How does a small protein hold on to a surface that is partly oily and partly polar? At this site, target helices present aliphatic and aromatic side chains, next to a loop rich in glycine and asparagine. A binder has to cover the nonpolar parts while finding hydrogen-bond partners for the polar groups it buries.

Our target is a DUF2787 domain-containing protein from Enterobacterales: MNIIRQEGLSMPVSQELINIILAELSKKPPVKPNIRAVTLLFKDINYSAENGGFHPVEIRLITRNDEWYFDYITDFKYMGADPELEKEIDISWSQRYVFLSYAGDLPPGEGRDIFALWQRNFVHYHFLNIYTLTVMWES

We start from a 69-residue minibinder: MSEIEVRLFEKGGKVFLSIQNGDKRLIFEVPIEDEEVADKLKKALNAKNKHDAIQEVLFFQKDIRPVEE

This is the structural model for those sequences.
């Protein structure tokens, strides 16, 4: 995997974020044949509703016709008086769906500037080794 | 265990934000003339959930630029 296609939305993924994904996947290759998808879960193990911390991030890629595509990029935040971990940012190329919790549902292709800022910060946190990474390959 | 350390410091008449985890460190130049940014960073450093608050400030403050040592 050296190219990840972005069909479904006009929400550009930066080359820095793509490079992180490719590098982390190369460190943890699949052991099973006929891989159809992969999920990367970036977690700050110290994140809690009480103490705060860095919001967890889930990235899923899918294969179609021997090519790899973004499925979604989602992050989560504890919300509410009885705090529950809920979606904060949800970008789905497969469902053509954009959600930003502080702005609500957006038409496809809107929110590009906010997504660019979010990606910049994610790249910074990854550089600082904030996250513990789990890679889950699916056959 | 990961140790996240966040501090403001002044060097050469400029204000900087340092975020460090072990031997990894980012330094951001903070525009001093923007009192709203400075106030938000000060509040974030004193917050109970300071990492969450710093994340919010960095998310919306595109004028804070990383500086390599």
């Amino acid at each position: 995997m050296n190219i990840i296609r972005q069909e479904g939305l006009s929400m550009p993924v930066s080359q820095e974020l793509i490079n992180i994904i490719l590098a982390e996947l190369s460190k943890k290759p699949p052991v099973k044949p006929n891989i159809r998808a992969v999920t990367l879960l970036f977690k700050d193990i110290n994140y809690s509703a009480e103490n705060g911390g860095f919001h967890p991030v889930e990235i899923r890629l899918i294969t179609r016709n021997d090519e790899w595509y973004f499925d979604y990029i989602t992050d989560f935040k504890y919300m509410g008086a009885d705090p529950e971990l809920e979606k904060e940012i949800d970008i789905s190329w497969s469902q053509r769906y954009v959600f930003l919790s502080y702005a609500g549902d957006l038409p496809p292709g809107e929110g590009r500037d906010i997504f660019a800022l979010w990606q910049r910060n994610f790249v910074h946190y990854h550089f600082l080794n904030i996250y513990t990474l789990t890679v889950m390959w699916e056959s | 265990m990961s140790e996240i350390e966040v501090r403001l410091f002044e060097k050469g008449g400029k204000v900087f934000l340092s975020i460090q985890n072990g031997d990894k460190r980012l330094i951001f130049e903070v525009p001093i003339e923007d009192e709203e940014v400075a106030d938000k960073l000060k509040k974030a450093l004193n917050a109970k959930n300071k990492h969450d608050a710093i994340q919010e400030v960095l998310f919306f403050q595109k004028d804070i630029r990383p500086v390599e040592e």

All the structures and binding effects here are computed, and none has been measured.

In the starting model, the binder's second and third strands lie against target H124, F127 and L128. Its second helix runs from target G52 and H55 to a nonpolar patch around target I114 and W118. Each design makes one swap in the reference, meaning the best sequence so far, initially the starting one.

## Design 1: N49→K

Against the target, the N49→K variant is predicted to perform far worse than the reference. Binder N49 sits in a loop and rests against target N51. With lysine there, the model finds no reliable binding arrangement. A long, charged side chain may suit this spot less well than a short, neutral amide.

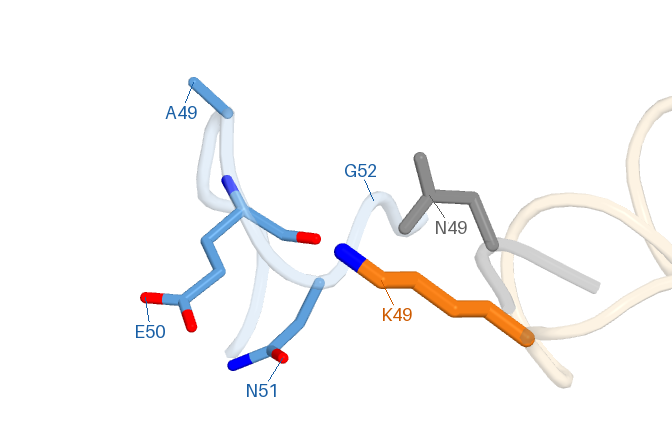
N49→K laid onto the reference pose near target E50, N51 and G52, with the old side chain gray, the new one orange and target residues blue. Throughout, dashed lines are the polar contacts of just the one model drawn; only those that persist from model to model count as bonds in the text.

## Design 2: F28→N

The predicted affinity conferred by F28→N trails that of the reference by a wide margin. Binder F28, on the third strand, has no consistent contact with the target, yet the variant cannot be placed with confidence. Perhaps the ring supports the binder's own fold in a way that a small polar group cannot.

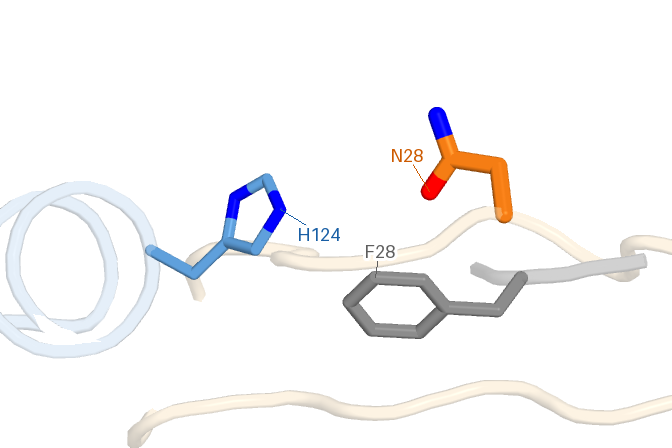
F28→N laid onto the reference pose, with target H124.

## Design 3: N49→Y

Against the target, the N49→Y form is expected to perform worse than the reference. Tyrosine keeps this loop's contact with target N51, leans on target E50 and hydrogen-bonds to the E50 backbone. The added contacts don't explain the decline, and they remind us that touching more need not mean binding better.

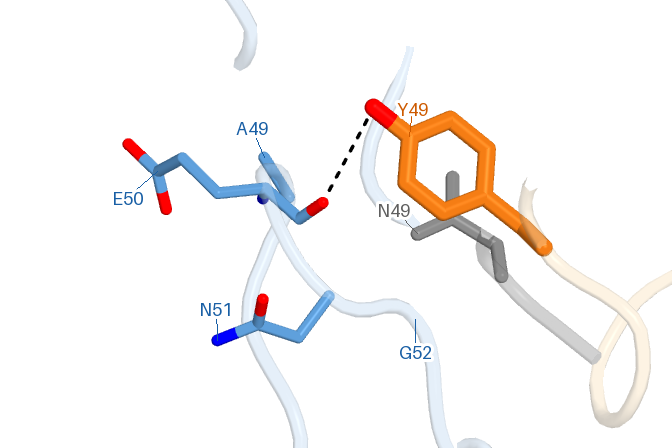
N49→Y beside target A49, E50, N51 and G52.

## Design 4: L58→A

The L58→A variant probably binds the target worse, according to the model. Binder L58, in the second helix, hydrogen-bonds through its backbone to target N121. Alanine has the same backbone, but the docking becomes uncertain, so the leucine side chain may help hold the helix in position.

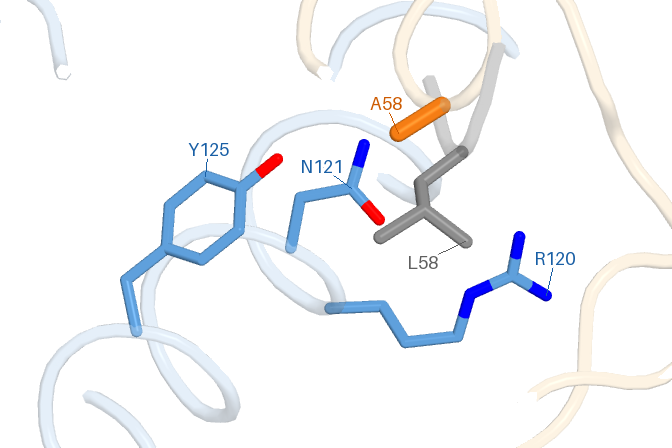
L58→A with target R120, N121 and Y125.

## Design 5: L26→R

On this prediction, L26→R would make binding much weaker. From the third strand, binder L26 nestles against target H124, F127 and L128. With arginine, no dependable complex emerges. The likely difficulty is fitting a long, charged group into a largely nonpolar contact.

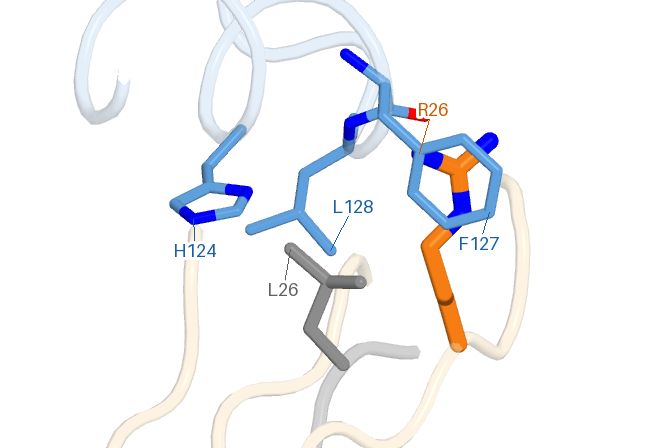
L26→R laid onto the reference pose, facing target H124, F127 and L128.

## Design 6: R25→F

Against the target, the R25→F variant performs worse than the reference in the calculation. Arginine and phenylalanine at this third-strand position both merely graze target F127 and L128, so the contacts offer no explanation.

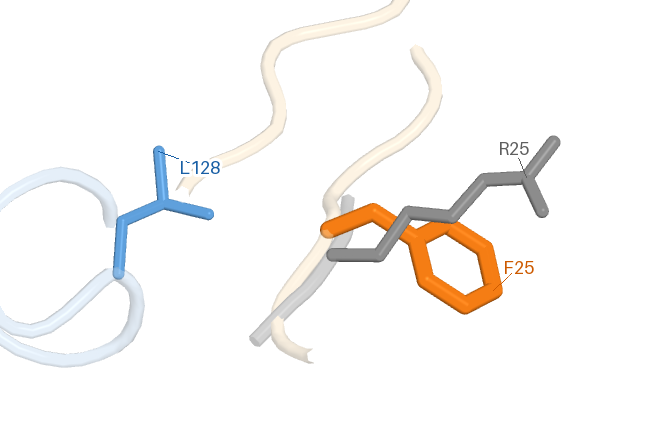
R25→F near target L128.

## Design 7: N49→Q

The modelled affinity conferred by N49→Q falls far below that of the reference. Glutamine keeps the amide and adds just one methylene, yet the loop's contact with target N51 gives way to an uncertain pose. Charge therefore cannot be the whole story at binder position 49, and the larger tyrosine costs less, so neither can size. The particular geometry of asparagine seems to matter.

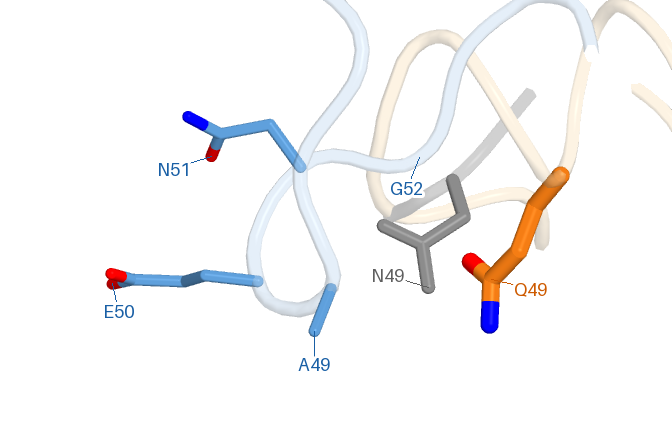
N49→Q laid onto the reference pose beside target E50, N51 and G52.

## Design 8: Q61→A

Against the target, the Q61→A form is predicted to perform on a par with the reference. Binder Q61, in the loop after the second helix, only brushes target R120, whereas alanine hydrogen-bonds to it through the backbone. Binder L58 gains contact with target Y125, while binder F60 loses target Y102. These shifts may cancel, and we keep the glutamine.

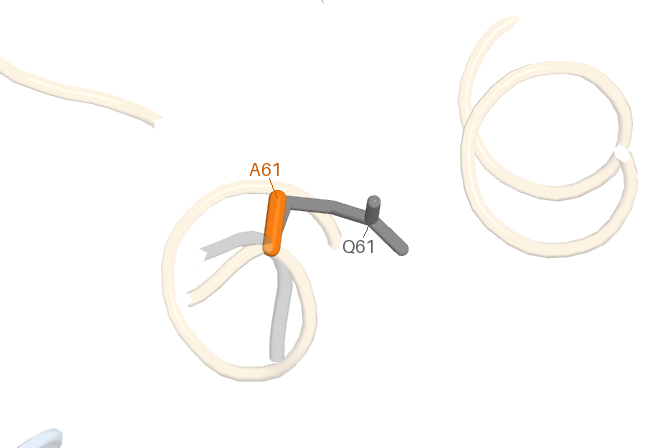
Q61→A, with no target residue close enough to be drawn.

## Design 9: K48→N

The K48→N variant is expected to bind the target far worse. Binder K48 makes no lasting target contact, but with asparagine the model cannot settle on a complex. No lost contact accounts for this. The swap might disturb the loop that carries binder N49.

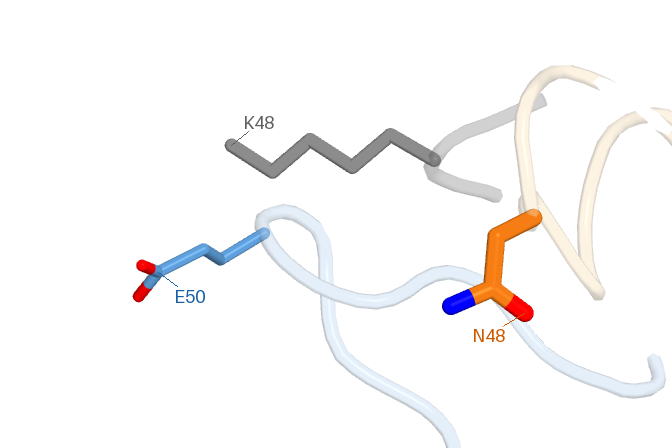
K48→N laid onto the reference pose near target E50.

## Design 10: F59→L

On this prediction, F59→L would make binding stronger. Binder F59 projects from the second helix onto target I89, Y102, I114 and W118. Leucine gives up I89, keeps the others and adds target L117, while binder F60 picks up target I114. A smaller, branched hydrophobe may let the helix settle more comfortably into this patch. This design becomes the reference.

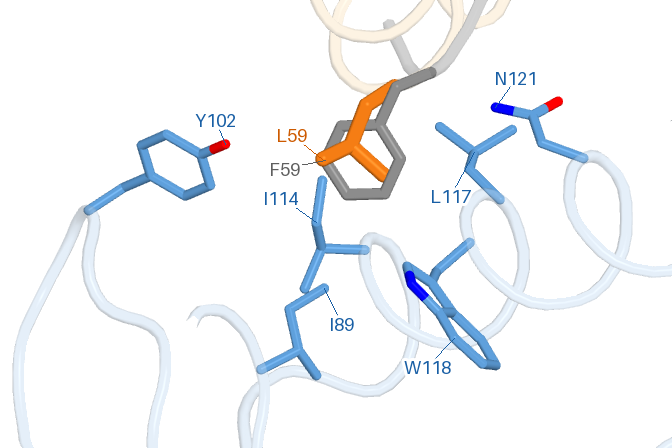
F59→L among target I89, Y102, I114, L117 and W118.

## Design 11: Q55→F

Against the target, the Q55→F variant is computed to perform far worse than the reference. Binder Q55, in the second helix, hydrogen-bonds to the backbone of target G53 and lies against target F54 and Y125. Phenylalanine retains only Y125. Binder F28 gains target H124, but the bond from binder L58 to target N121 disappears, as does the contact of binder P66 with target R120. Despite its aromatic neighbours, this position appears to need a polar tip.

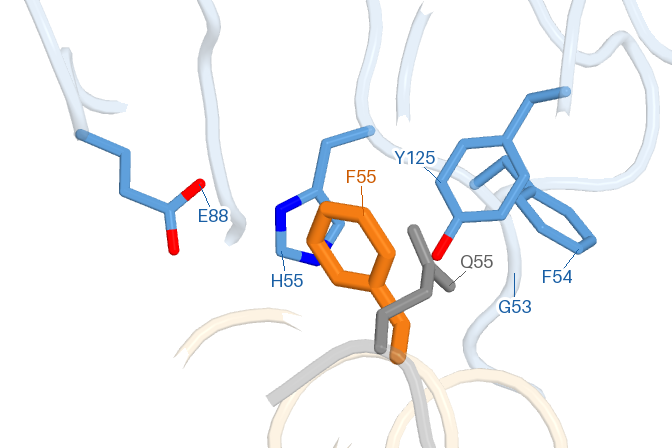
Q55→F with target G53, F54, H55 and Y125.

## Design 12: H51→F

The predicted affinity conferred by H51→F exceeds that of the reference. Binder H51, early in the second helix, hardly reaches target G53. Phenylalanine lies against both G53 and target F54, and a salt bridge appears between binder E56 and target K77. Glycine leaves its backbone accessible, so a nonpolar ring can plausibly cover it and meet the neighbouring aromatic too. We carry F51 forward with L59.

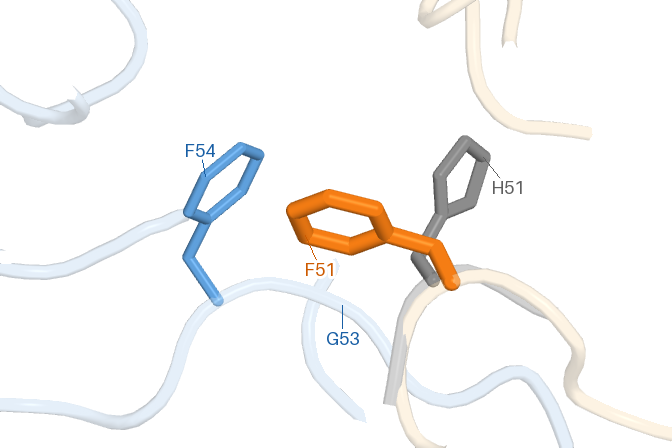
H51→F beside target G53 and F54.

## Design 13: F60→P

Against the target, the F60→P form is modelled as performing far worse than the reference. Binder F60, at the end of the second helix, covers target Y102 and I114, while proline scarcely touches target L117. Binder Q61 gains a backbone bond to target R120 and binder K62 a salt bridge to target D113, but binder N21, K24 and L58 each lose an interaction. Proline removes both the ring and a backbone NH, so it probably harms packing and helix shape together.

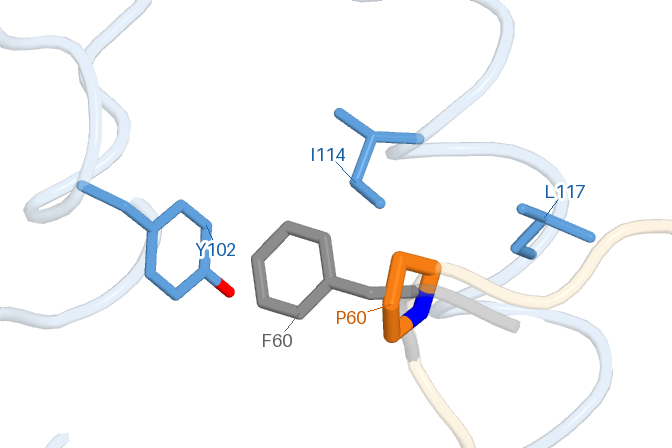
F60→P with target Y102, I114 and L117.

## Design 14: L59→D

The L59→D variant probably binds the target much worse, the model says. Binder L59 fits against target Y102, I114, L117 and W118. Aspartate abandons them to hydrogen-bond with target N121 and Y125, and binder D52 loses contact with target G52. The new bonds apparently cannot repay the cost of uncovering the nonpolar patch and partly burying a charge.

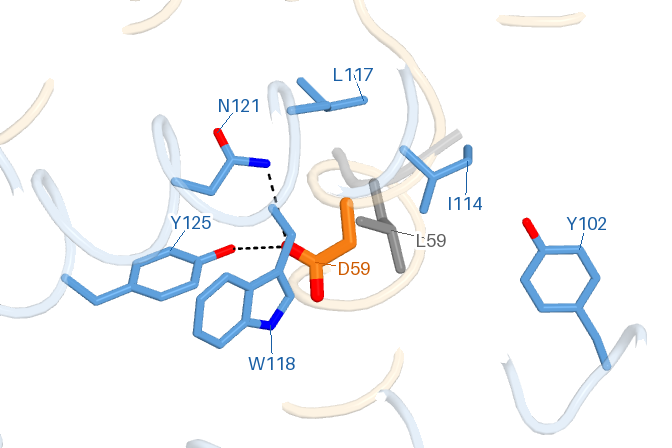
L59→D among target Y102, I114, L117, W118, N121 and Y125.

## Design 15: K24→R

On this prediction, K24→R would make binding essentially no different. Binder K24, on the third strand, lies along target F127, L128 and N129. Arginine keeps the latter two and trades packing on F127 for a hydrogen bond to its backbone. Either long, basic side chain seems to serve, and lysine stays.

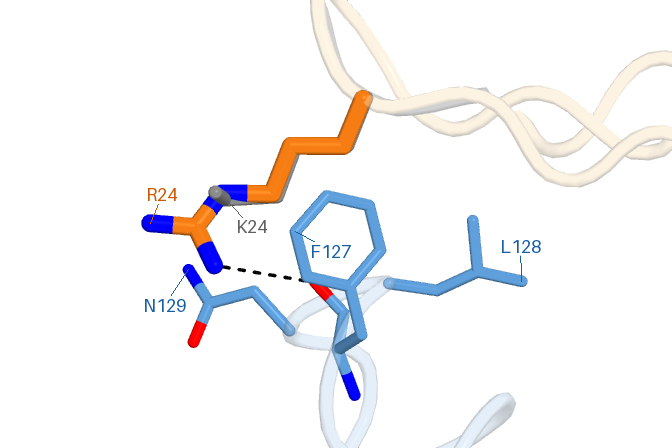
K24→R alongside target F127, L128 and N129.

## Design 16: L59→M

Against the target, the L59→M variant is expected to perform on par with the reference. Methionine keeps target Y102 and W118 but lacks leucine's contacts with target I114 and L117. Binder L26 gains target Y125, while binder I19 and N49 lose packing. Since methionine matches leucine, branching looks less important than being nonpolar and slimmer than phenylalanine. We retain leucine.

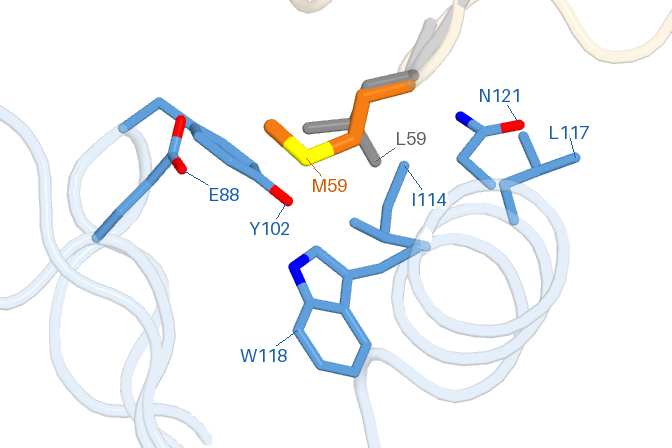
L59→M with target Y102, I114, L117 and W118.

## Design 17: L26→V

The computed affinity conferred by L26→V exceeds that of the reference. In the current complex, binder L26 touches target H124 and L128, and valine reaches target F127 as well. Binder F28 now meets target H124 and binder Q55 meets target H55, although the E56 salt bridge and the contact of binder N21 with target I130 are lost. Valine stays nonpolar, suits a strand and may let the sheet sit closer. It joins the reference.

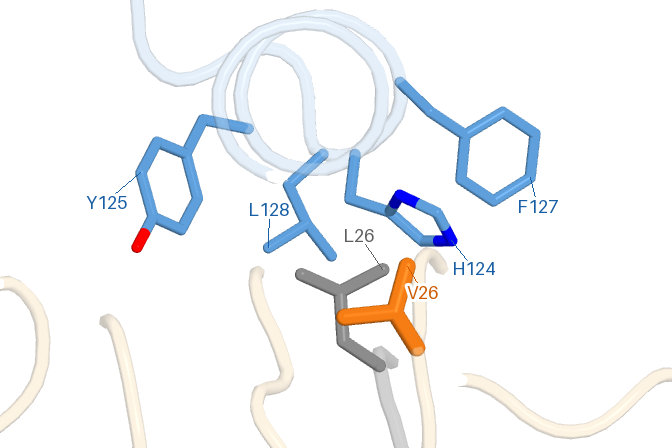
L26→V facing target H124, Y125, F127 and L128.

## Design 18: N49→K

Against the target, the N49→K form, now made on the updated reference, is predicted to perform far worse. Binder N49 here rests on target N51 and G52, and lysine again leaves the model without a trustworthy pose. The gains elsewhere do not seem to loosen this loop's requirements.

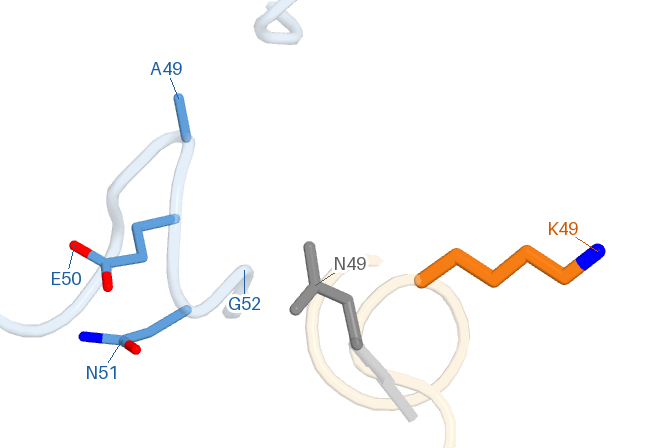
N49→K laid onto the reference pose near target E50, N51 and G52.

## What this target asks of a binder

The best design overall combines L26→V/H51→F/F59→L. It is predicted to bind far better than the start, with a confidently modelled interface.

Its sequence is: MSEIEVRLFEKGGKVFLSIQNGDKRVIFEVPIEDEEVADKLKKALNAKNKFDAIQEVLLFQKDIRPVEE

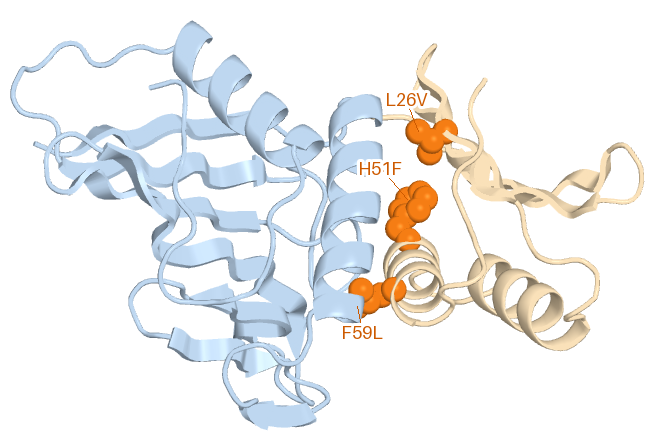
The whole final complex, with the target pale blue, the binder pale orange and the side chains that differ from the start as orange spheres.

The predictions favor nonpolar side chains of the appropriate size at the main packing sites. Binder position 59 suits leucine or methionine against the patch around target W118, with F60 beside it covering target Y102 and I114. Position 26 prefers a compact valine against target H124, F127 and L128, and position 51 suits phenylalanine over target G53 and F54.

Between these sites, the predictions favor keeping the polar contacts. Binder Q55 bonds to the backbone of target G53, and binder N49 outperforms every replacement tried beside target N51. Binder L58, whose backbone bonds to target N121, is worth keeping too. There is some freedom at position 24, which accepts lysine or arginine, and at 61, which accepts glutamine or alanine.

The models argue against arginine at 26, aspartate at 59, proline at 60 and phenylalanine at 55. They also urge caution with binder R25, F28 and K48, where swaps weaken predicted binding despite little direct contact at the outset. Throughout, they favor a snug, chemically matched fit over the mere addition of bulk or hydrogen bonds.